# A helical minibinder on the arsenical resistance operon repressor

The binder covered a largely helical surface of this bacterial repressor, where nonpolar side chains from the N-terminal helices and from a later helix lie among scattered charges. It was a 75-residue miniprotein that made contact mainly through helices 1 and 3.

Target sequence: MKTNDAVDIFAALAQDTRLDVFRLLVKAHDPDPSKGGLPAGEIASRMGVAPATLSFHLKELARAGLLVSRKDGRSIIYRVQFEKVAAIANFLLEDCCEGRCGVCVSTSTPQAEAQAQTQTA

Starting binder: DKKKKQRKKIQKILEYLRKALRPFLKAQKGTNKSTQKRQLKKIFEALSKHFPGDDEEVKILFKIFFFIFFLFKKQ

In silico complex, binder last:
Amino acid sequence: MKTNDAVDIFAALAQDTRLDVFRLLVKAHDPDPSKGGLPAGEIASRMGVAPATLSFHLKELARAGLLVSRKDGRSIIYRVQFEKVAAIANFLLEDCCEGRCGVCVSTSTPQAEAQAQTQTA
Amino acid sequence: DKKKKQRKKIQKILEYLRKALRPFLKAQKGTNKSTQKRQLKKIFEALSKHFPGDDEEVKILFKIFFFIFFLFKKQ
């Protein structure tokens, strides 16, 4: 991930509600596409914001590539784009690699991370 | 214009932050969570002093880094 790409992502997270939505959805993430994420109505309720306000914030996050959505019946379920989350982590943490390939934190999913609450480095 | 200014602020702070984080990241072996939190707070306090007009951007980057670091650092 290039610095400019990271800056775009951090700019999208540069608002309290958007950051809180991002955190919530990272915690609600599941590698199984049919299980993870949250419906827009539940996100709005938990953030304490009107649905129209939330829709604006979800659009900003999606434009940065941080979110994807799926239909589940009549509901739209939002999930984080985990590859973007891993890319941000790698961008922030990779500089710890002393001139090597620079692959300190790559390819991890939130489930892999949840599974790896006891993960070996 | 307003978004472009914020974006440039974030870019400058981010470039500085990645350099400031190197000693912290290298020193994580055997460090407990309480010590890590204290060290990160010190780094971001120094960052605020270095970018005094950009407190909101520094605060946001701190929140993002804190969340990401402890999400991927479980040991």

All structures and changes in binding described here were computed, and none was measured. Each step made several substitutions in the reference, the best design up to that point, and was compared with it.

## The contact faces of helices 1 and 3

The first step, Q6→K, I10→L and F67→K, was predicted to be strongly deleterious. Binder Q6 had only grazed target A14, whereas I10 had rested on target F10 and A11, and F67 on target F22, R23 and V26. The variant could not be placed reliably, but a lysine would plausibly suit that greasy, arginine-bearing patch poorly.

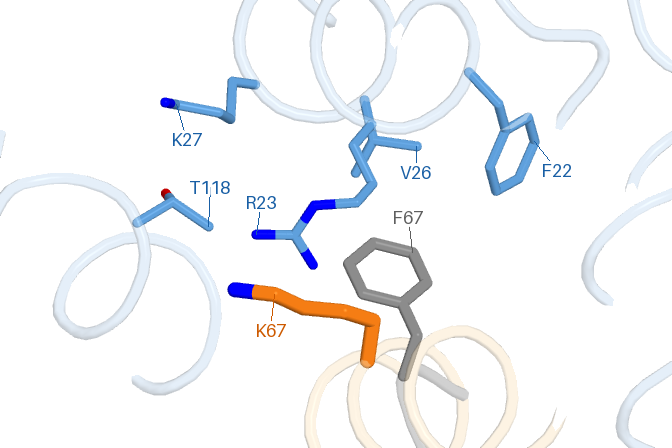
F67→K near target F22, R23 and V26, with the old side chain gray, the new one orange and target residues blue. Dashes in these pictures mark polar contacts in a single prediction; a bond that most other predictions lack is treated as absent in the text.

R7→Y, R18→Y and F69→M also scored far below the reference, with no dependable model of the complex. Binder R7 and R18 had formed salt bridges to target D8 and D95 and hydrogen bonds to the backbone of target N4 and F91, while F69 had only brushed target L93. Tyrosine cannot supply the charge, which may explain the loss.

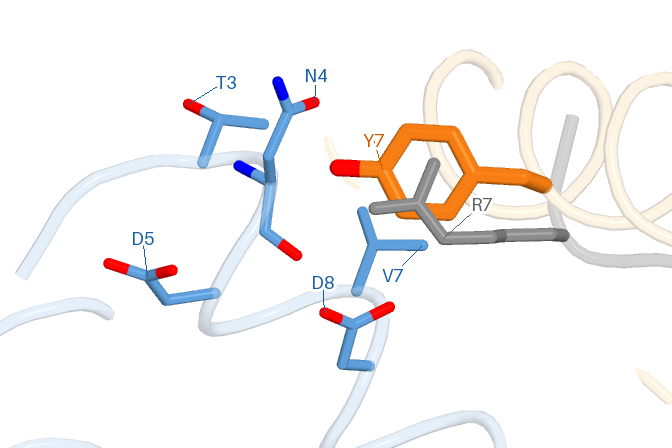
R7→Y near target N4, V7 and D8, with the variant laid onto the reference pose.

With I64→F, F67→M and F72→I, predicted affinity was lower. Binder F64 added target F22 and I88 to its contacts with F10 and L13, and M67 kept the old ring's partners. However, I72 left target V85, A89 and V105 for P110, and binder R7 lost its hydrogen bond. The added contacts apparently did not compensate.

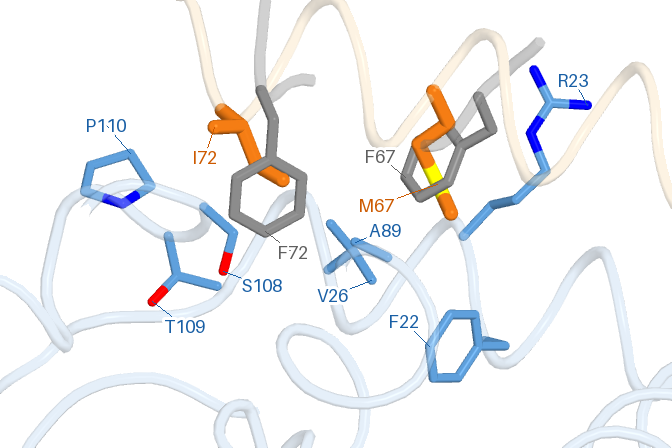
F72→I and F67→M with target F22, R23, V26, A89 and P110.

L25→K, K63→L and I68→L gave a far poorer predicted binder, whose placement was uncertain. Binder L25 had covered target L93 and C96, K63 had paired with target D16, and I68 had sat against target A89 and L92. Putting charge on a nonpolar patch while removing it beside an aspartate could have been costly twice over.

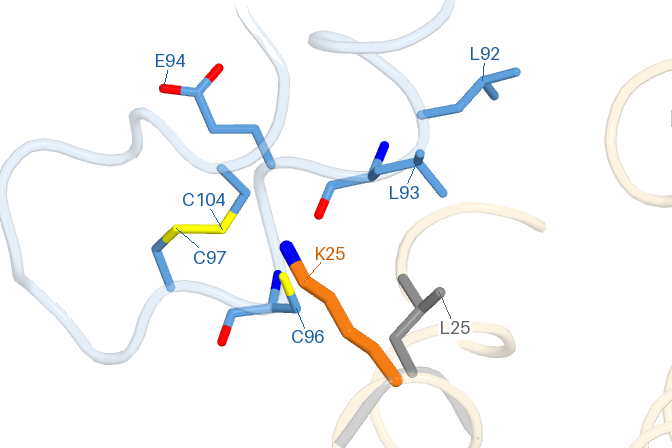
L25→K near target L93 and C96, with the variant laid onto the reference pose.

D55→P and L61→V were predicted to be beneficial, and both were carried forward. Binder position 55 had no lasting target contact either way, and the smaller V61 still met target F10. Further along helix 3, I68, F69 and F72 gained target I88, L93 and A86, respectively, as F65 loosened from target L92 and L93. The helix may have seated better, though neither substitution was tested alone.

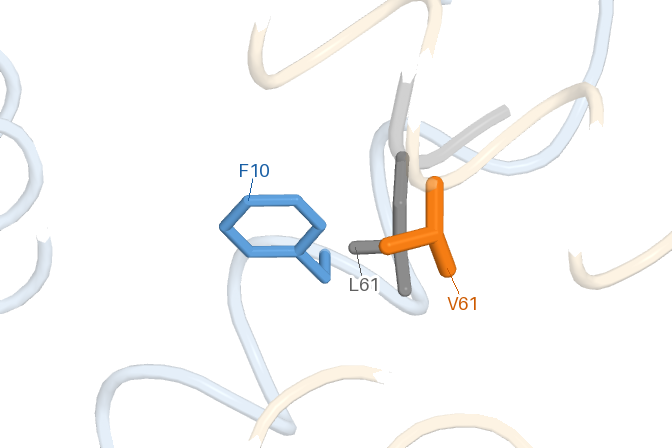
L61→V beside target F10.

R22→W, I60→R and F65→R were predicted to diminish binding sharply, and no credible complex emerged. Binder R22 had paired with target D95, I60 had touched target A14, and F65 had lain just within reach of target F10, L92 and L93. The lost salt bridge or an arginine among those nonpolar residues could have been responsible.

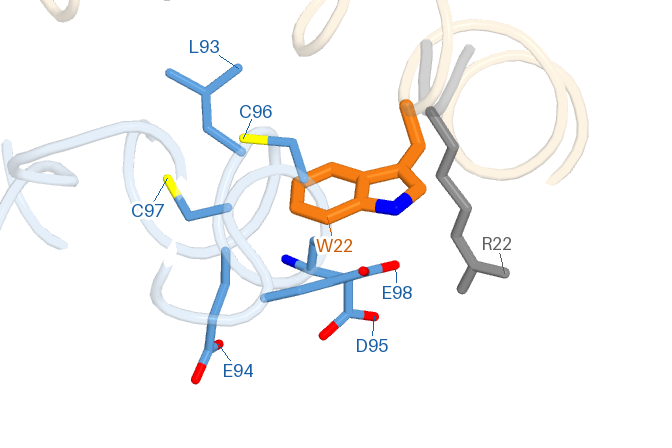
R22→W near target E94, D95 and C96, with the variant laid onto the reference pose.

I60→D, F67→Y and F72→K were predicted to be about neutral and were not kept. Binder D60 still touched target A14, and Y67 held target F22 and R23 but not V26. K72 gave up the nonpolar patch around target V85 and A89 and merely skimmed S108. A salt bridge gained between binder K63 and target D16 may have offset this.

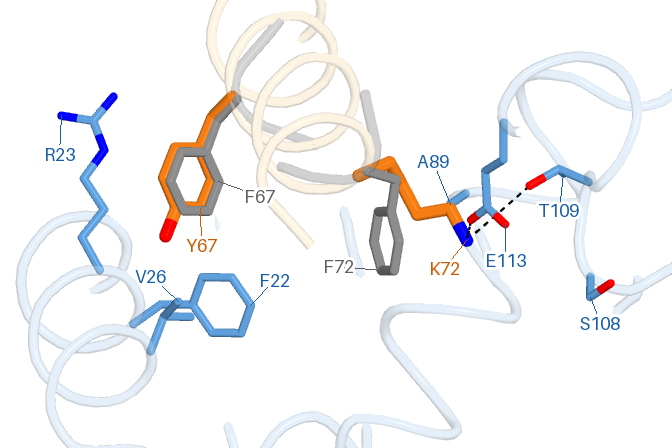
F72→K and F67→Y with target F22, R23, A89 and S108, the old binder laid onto the new pose.

Q6→M, R7→F and I64→F scored far below the reference and yielded no trustworthy pose. Binder Q6 had been marginal, but R7 had paired with target D8, and I64 had nestled against target F10, L13 and L19. F64 had been accommodated earlier, albeit in a poorer predicted binder, so losing the arginine may have added to the damage.

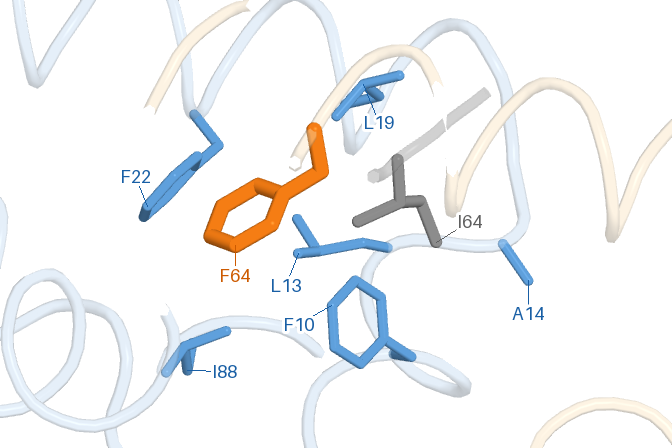
I64→F among target F10, L13, L19, F22 and I88.

## The rim and the end of helix 3

Predicted affinity was higher with Q11→K, I60→D and K73→F, which entered the reference. Binder K11 kept target V7, reached T3 and hydrogen-bonded to N4. F73 lay against target G102 and V103, where the lysine had made no stable contact. D60 stayed on target A14, close to the like charge of D16, although binder K63 gained its salt bridge to that aspartate. The new contacts at 11 and 73 seemed the likelier benefits.

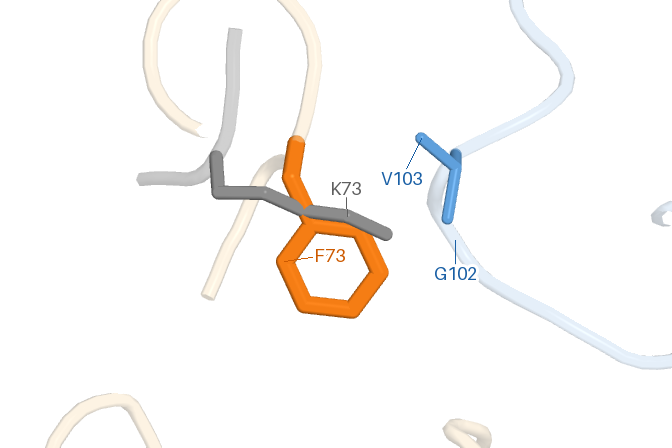
K73→F beside target G102 and V103.

D1→S, K9→S and L71→R were predicted to boost binding and were retained too. Binder positions 1 and 9 stayed clear of the target, while R71 preserved the leucine's contact with target V26 and lost that with A116. Arginine's long aliphatic stem can cover a valine, but these contacts did not explain the gain.

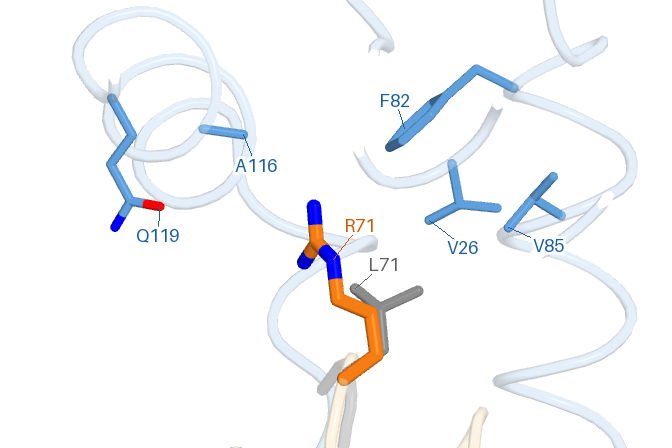
L71→R with target V26, F82, V85 and A116.

## The nonpolar center and its borders

L14→S, D60→Q and I68→V made a much poorer predicted binder. Binder Q60 replaced the like-charge approach to target D16 with a hydrogen bond. But S14 kept only target F10, losing A6 and F91, and V68 kept only target A89, losing F22 and L92. Binder V61 also left target F10. Shortening two central side chains probably outweighed the polar gain.

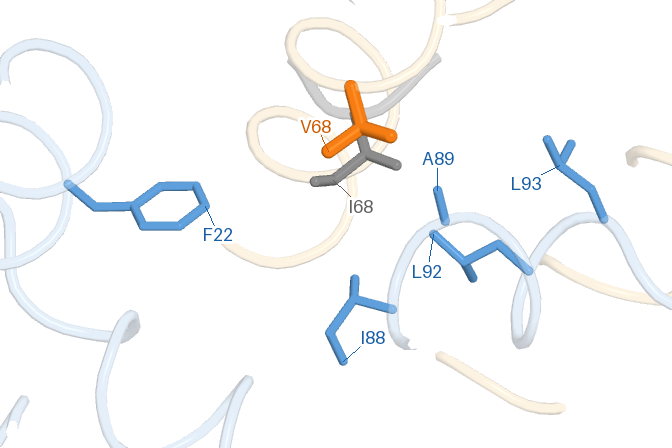
I68→V near target F22, A89 and L92.

L25→R, V61→M and R71→D were predicted to be highly deleterious. Binder R25 left target C96, lay along L93 to D95 and hydrogen-bonded to the L93 backbone. M61 still met target F10, and D71 traded target V26 for a salt bridge with R23. The binder shifted, breaking its L14 contact with target F91 and its K11 bond to target N4, so the new polar pairs may have come at the expense of the overall fit.

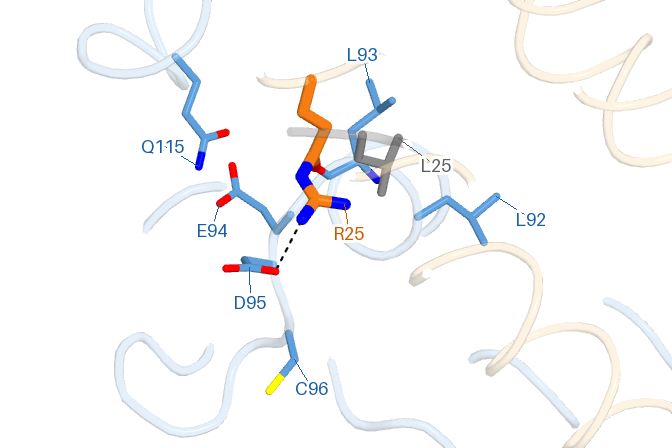
L25→R with target L93, E94, D95 and C96.

Q6→R, K29→P and F44→R scored level with the reference, which stayed in place. Binder R6 turned a glancing contact into a hydrogen bond to the backbone of target A14, and positions 29 and 44 remained off the interface. Binder I64 gained target A14, but I10 lost target V7 and F10, perhaps cancelling any benefit.

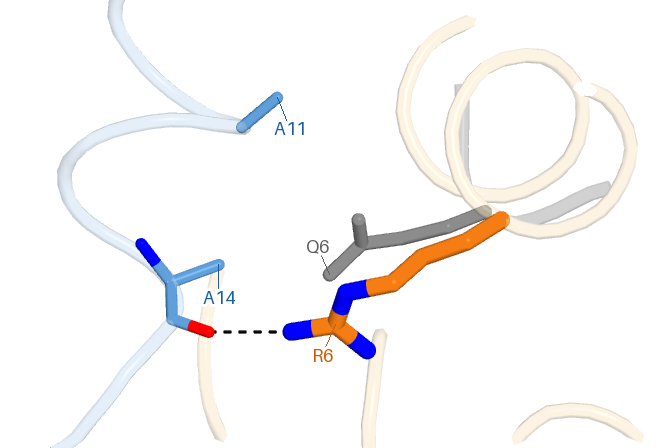
Q6→R beside target A11 and A14.

## The outer edges and the helix 3 aromatics

Predicted affinity was far lower after D54→M, F72→K and K74→N. Binder position 54 never engaged the target. K72 abandoned target V85, A89 and a backbone hydrogen bond with S106 for contact with E113, and N74 lost the lysine's contact and backbone bond with target C104. The whole binder moved. Since K72 had appeared in a neutral step, position 74 or the changed surroundings may have mattered.

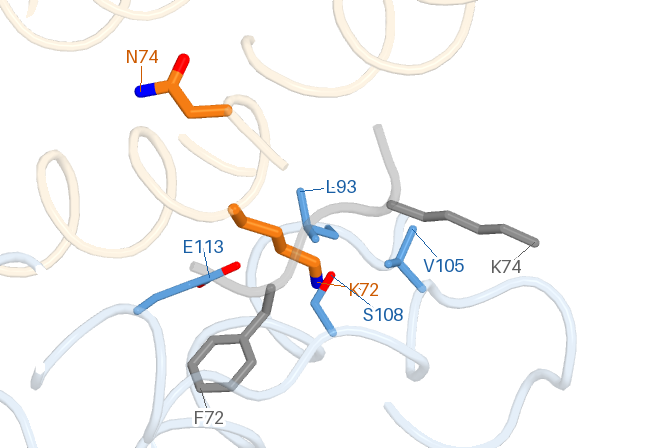
F72→K and K74→N with target L93, V105, S108 and E113, the old binder laid onto the new pose.

K2→P, Q6→R and A20→V left predicted binding essentially unchanged and were set aside. Binder positions 2 and 20 made no persistent contact. R6 again bonded to the backbone of target A14, and binder I10 again slipped off target V7 and F10, suggesting the same trade as before.

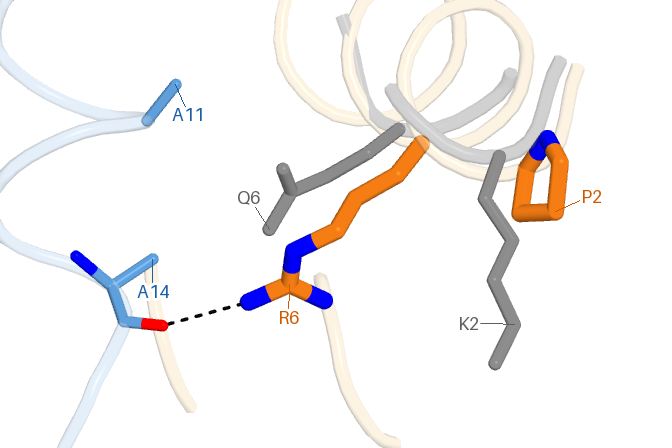
Q6→R and K2→P, with target A11 and A14.

K26→Y, K63→E and F67→E were predicted to diminish binding greatly. Binder position 26 merely swapped a faint touch on target C96 for one on V105. E63 left target D16 and L19 to pair with R23, while E67 lost target F22 and V26 and scarcely reached R23. The pose changed, presumably because acids suited neither the aspartate nor the nonpolar patch.

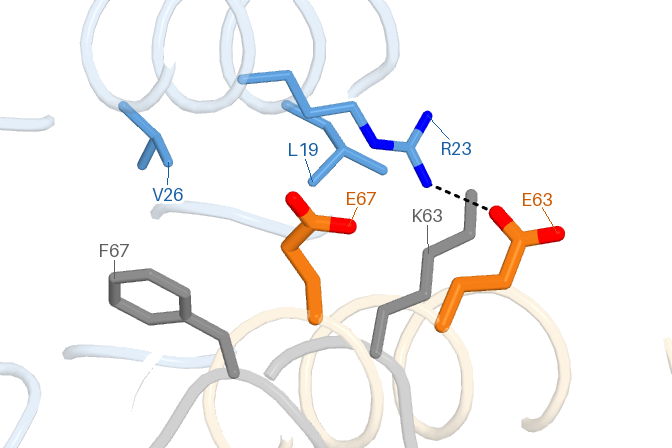
F67→E and K63→E with target L19, R23 and V26, the old binder laid onto the new pose.

F67→Y with F72→H scored far below the reference. Binder Y67 retained target F22, R23 and V26, but H72 kept only target A89, losing V85 and the S106 backbone bond. Binder L14 and L25 also lost target F91 and C96. The smaller, more polar histidine was the likelier cause, although the earlier neutral step with Y67 and K72 showed that context counted.

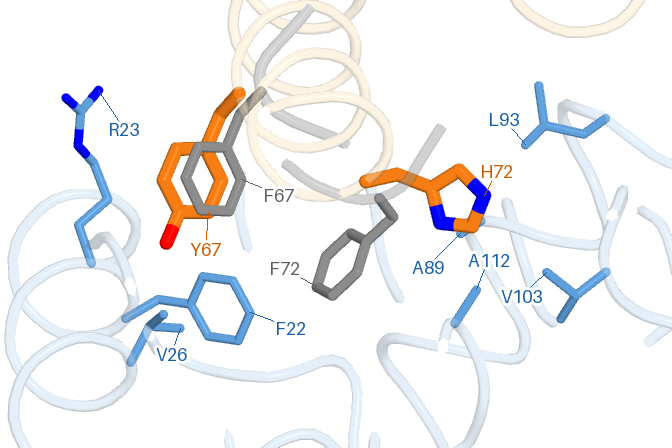
F72→H and F67→Y with target F22, R23, V26 and A89.

## What the surface asks of a binder

The best design combined D55→P and L61→V with Q11→K, I60→D and K73→F, then D1→S, K9→S and L71→R. Its predicted binding was far better than that of the start, and its interface was modelled with confidence.

Final binder: SKKKKQRKSIKKILEYLRKALRPFLKAQKGTNKSTQKRQLKKIFEALSKHFPGDPEEVKDVFKIFFFIFFRFFKQ

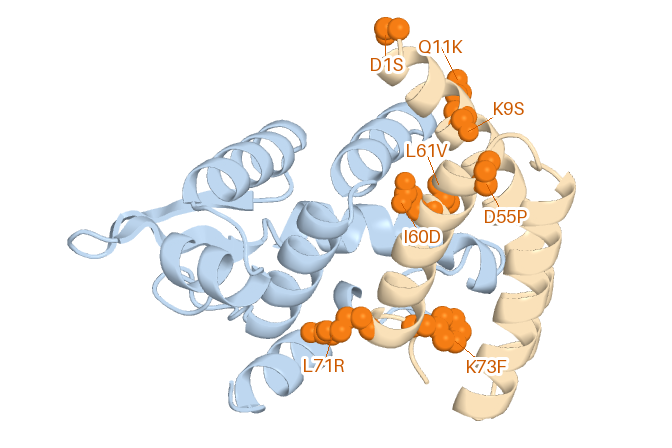
The final complex, with the target pale blue, the binder pale orange and side chains that differ from the start as orange spheres.

The predictions favored a nonpolar center, with binder I10, L14, V61 and I64 around target F10, F67 over target F22 and V26, I68 against target A89 and L92, and L25 on target L93 and C96. At the end of helix 3 they favored binder F72 on target V85 and A89, followed by F73, finally lying on target L93, and K74, bonded through its backbone to target C104.

At the rim they favored basic side chains, with binder R7, R18 and K63 facing target D8, D95 and D16, K11 reaching target N4 and R71 lying on target V26. They argued against shortening binder positions 14 and 68, placing charge at 25 or 67, and removing the basic partners of the target's aspartates. Because substitutions always came in groups, each of these preferences remained an inference.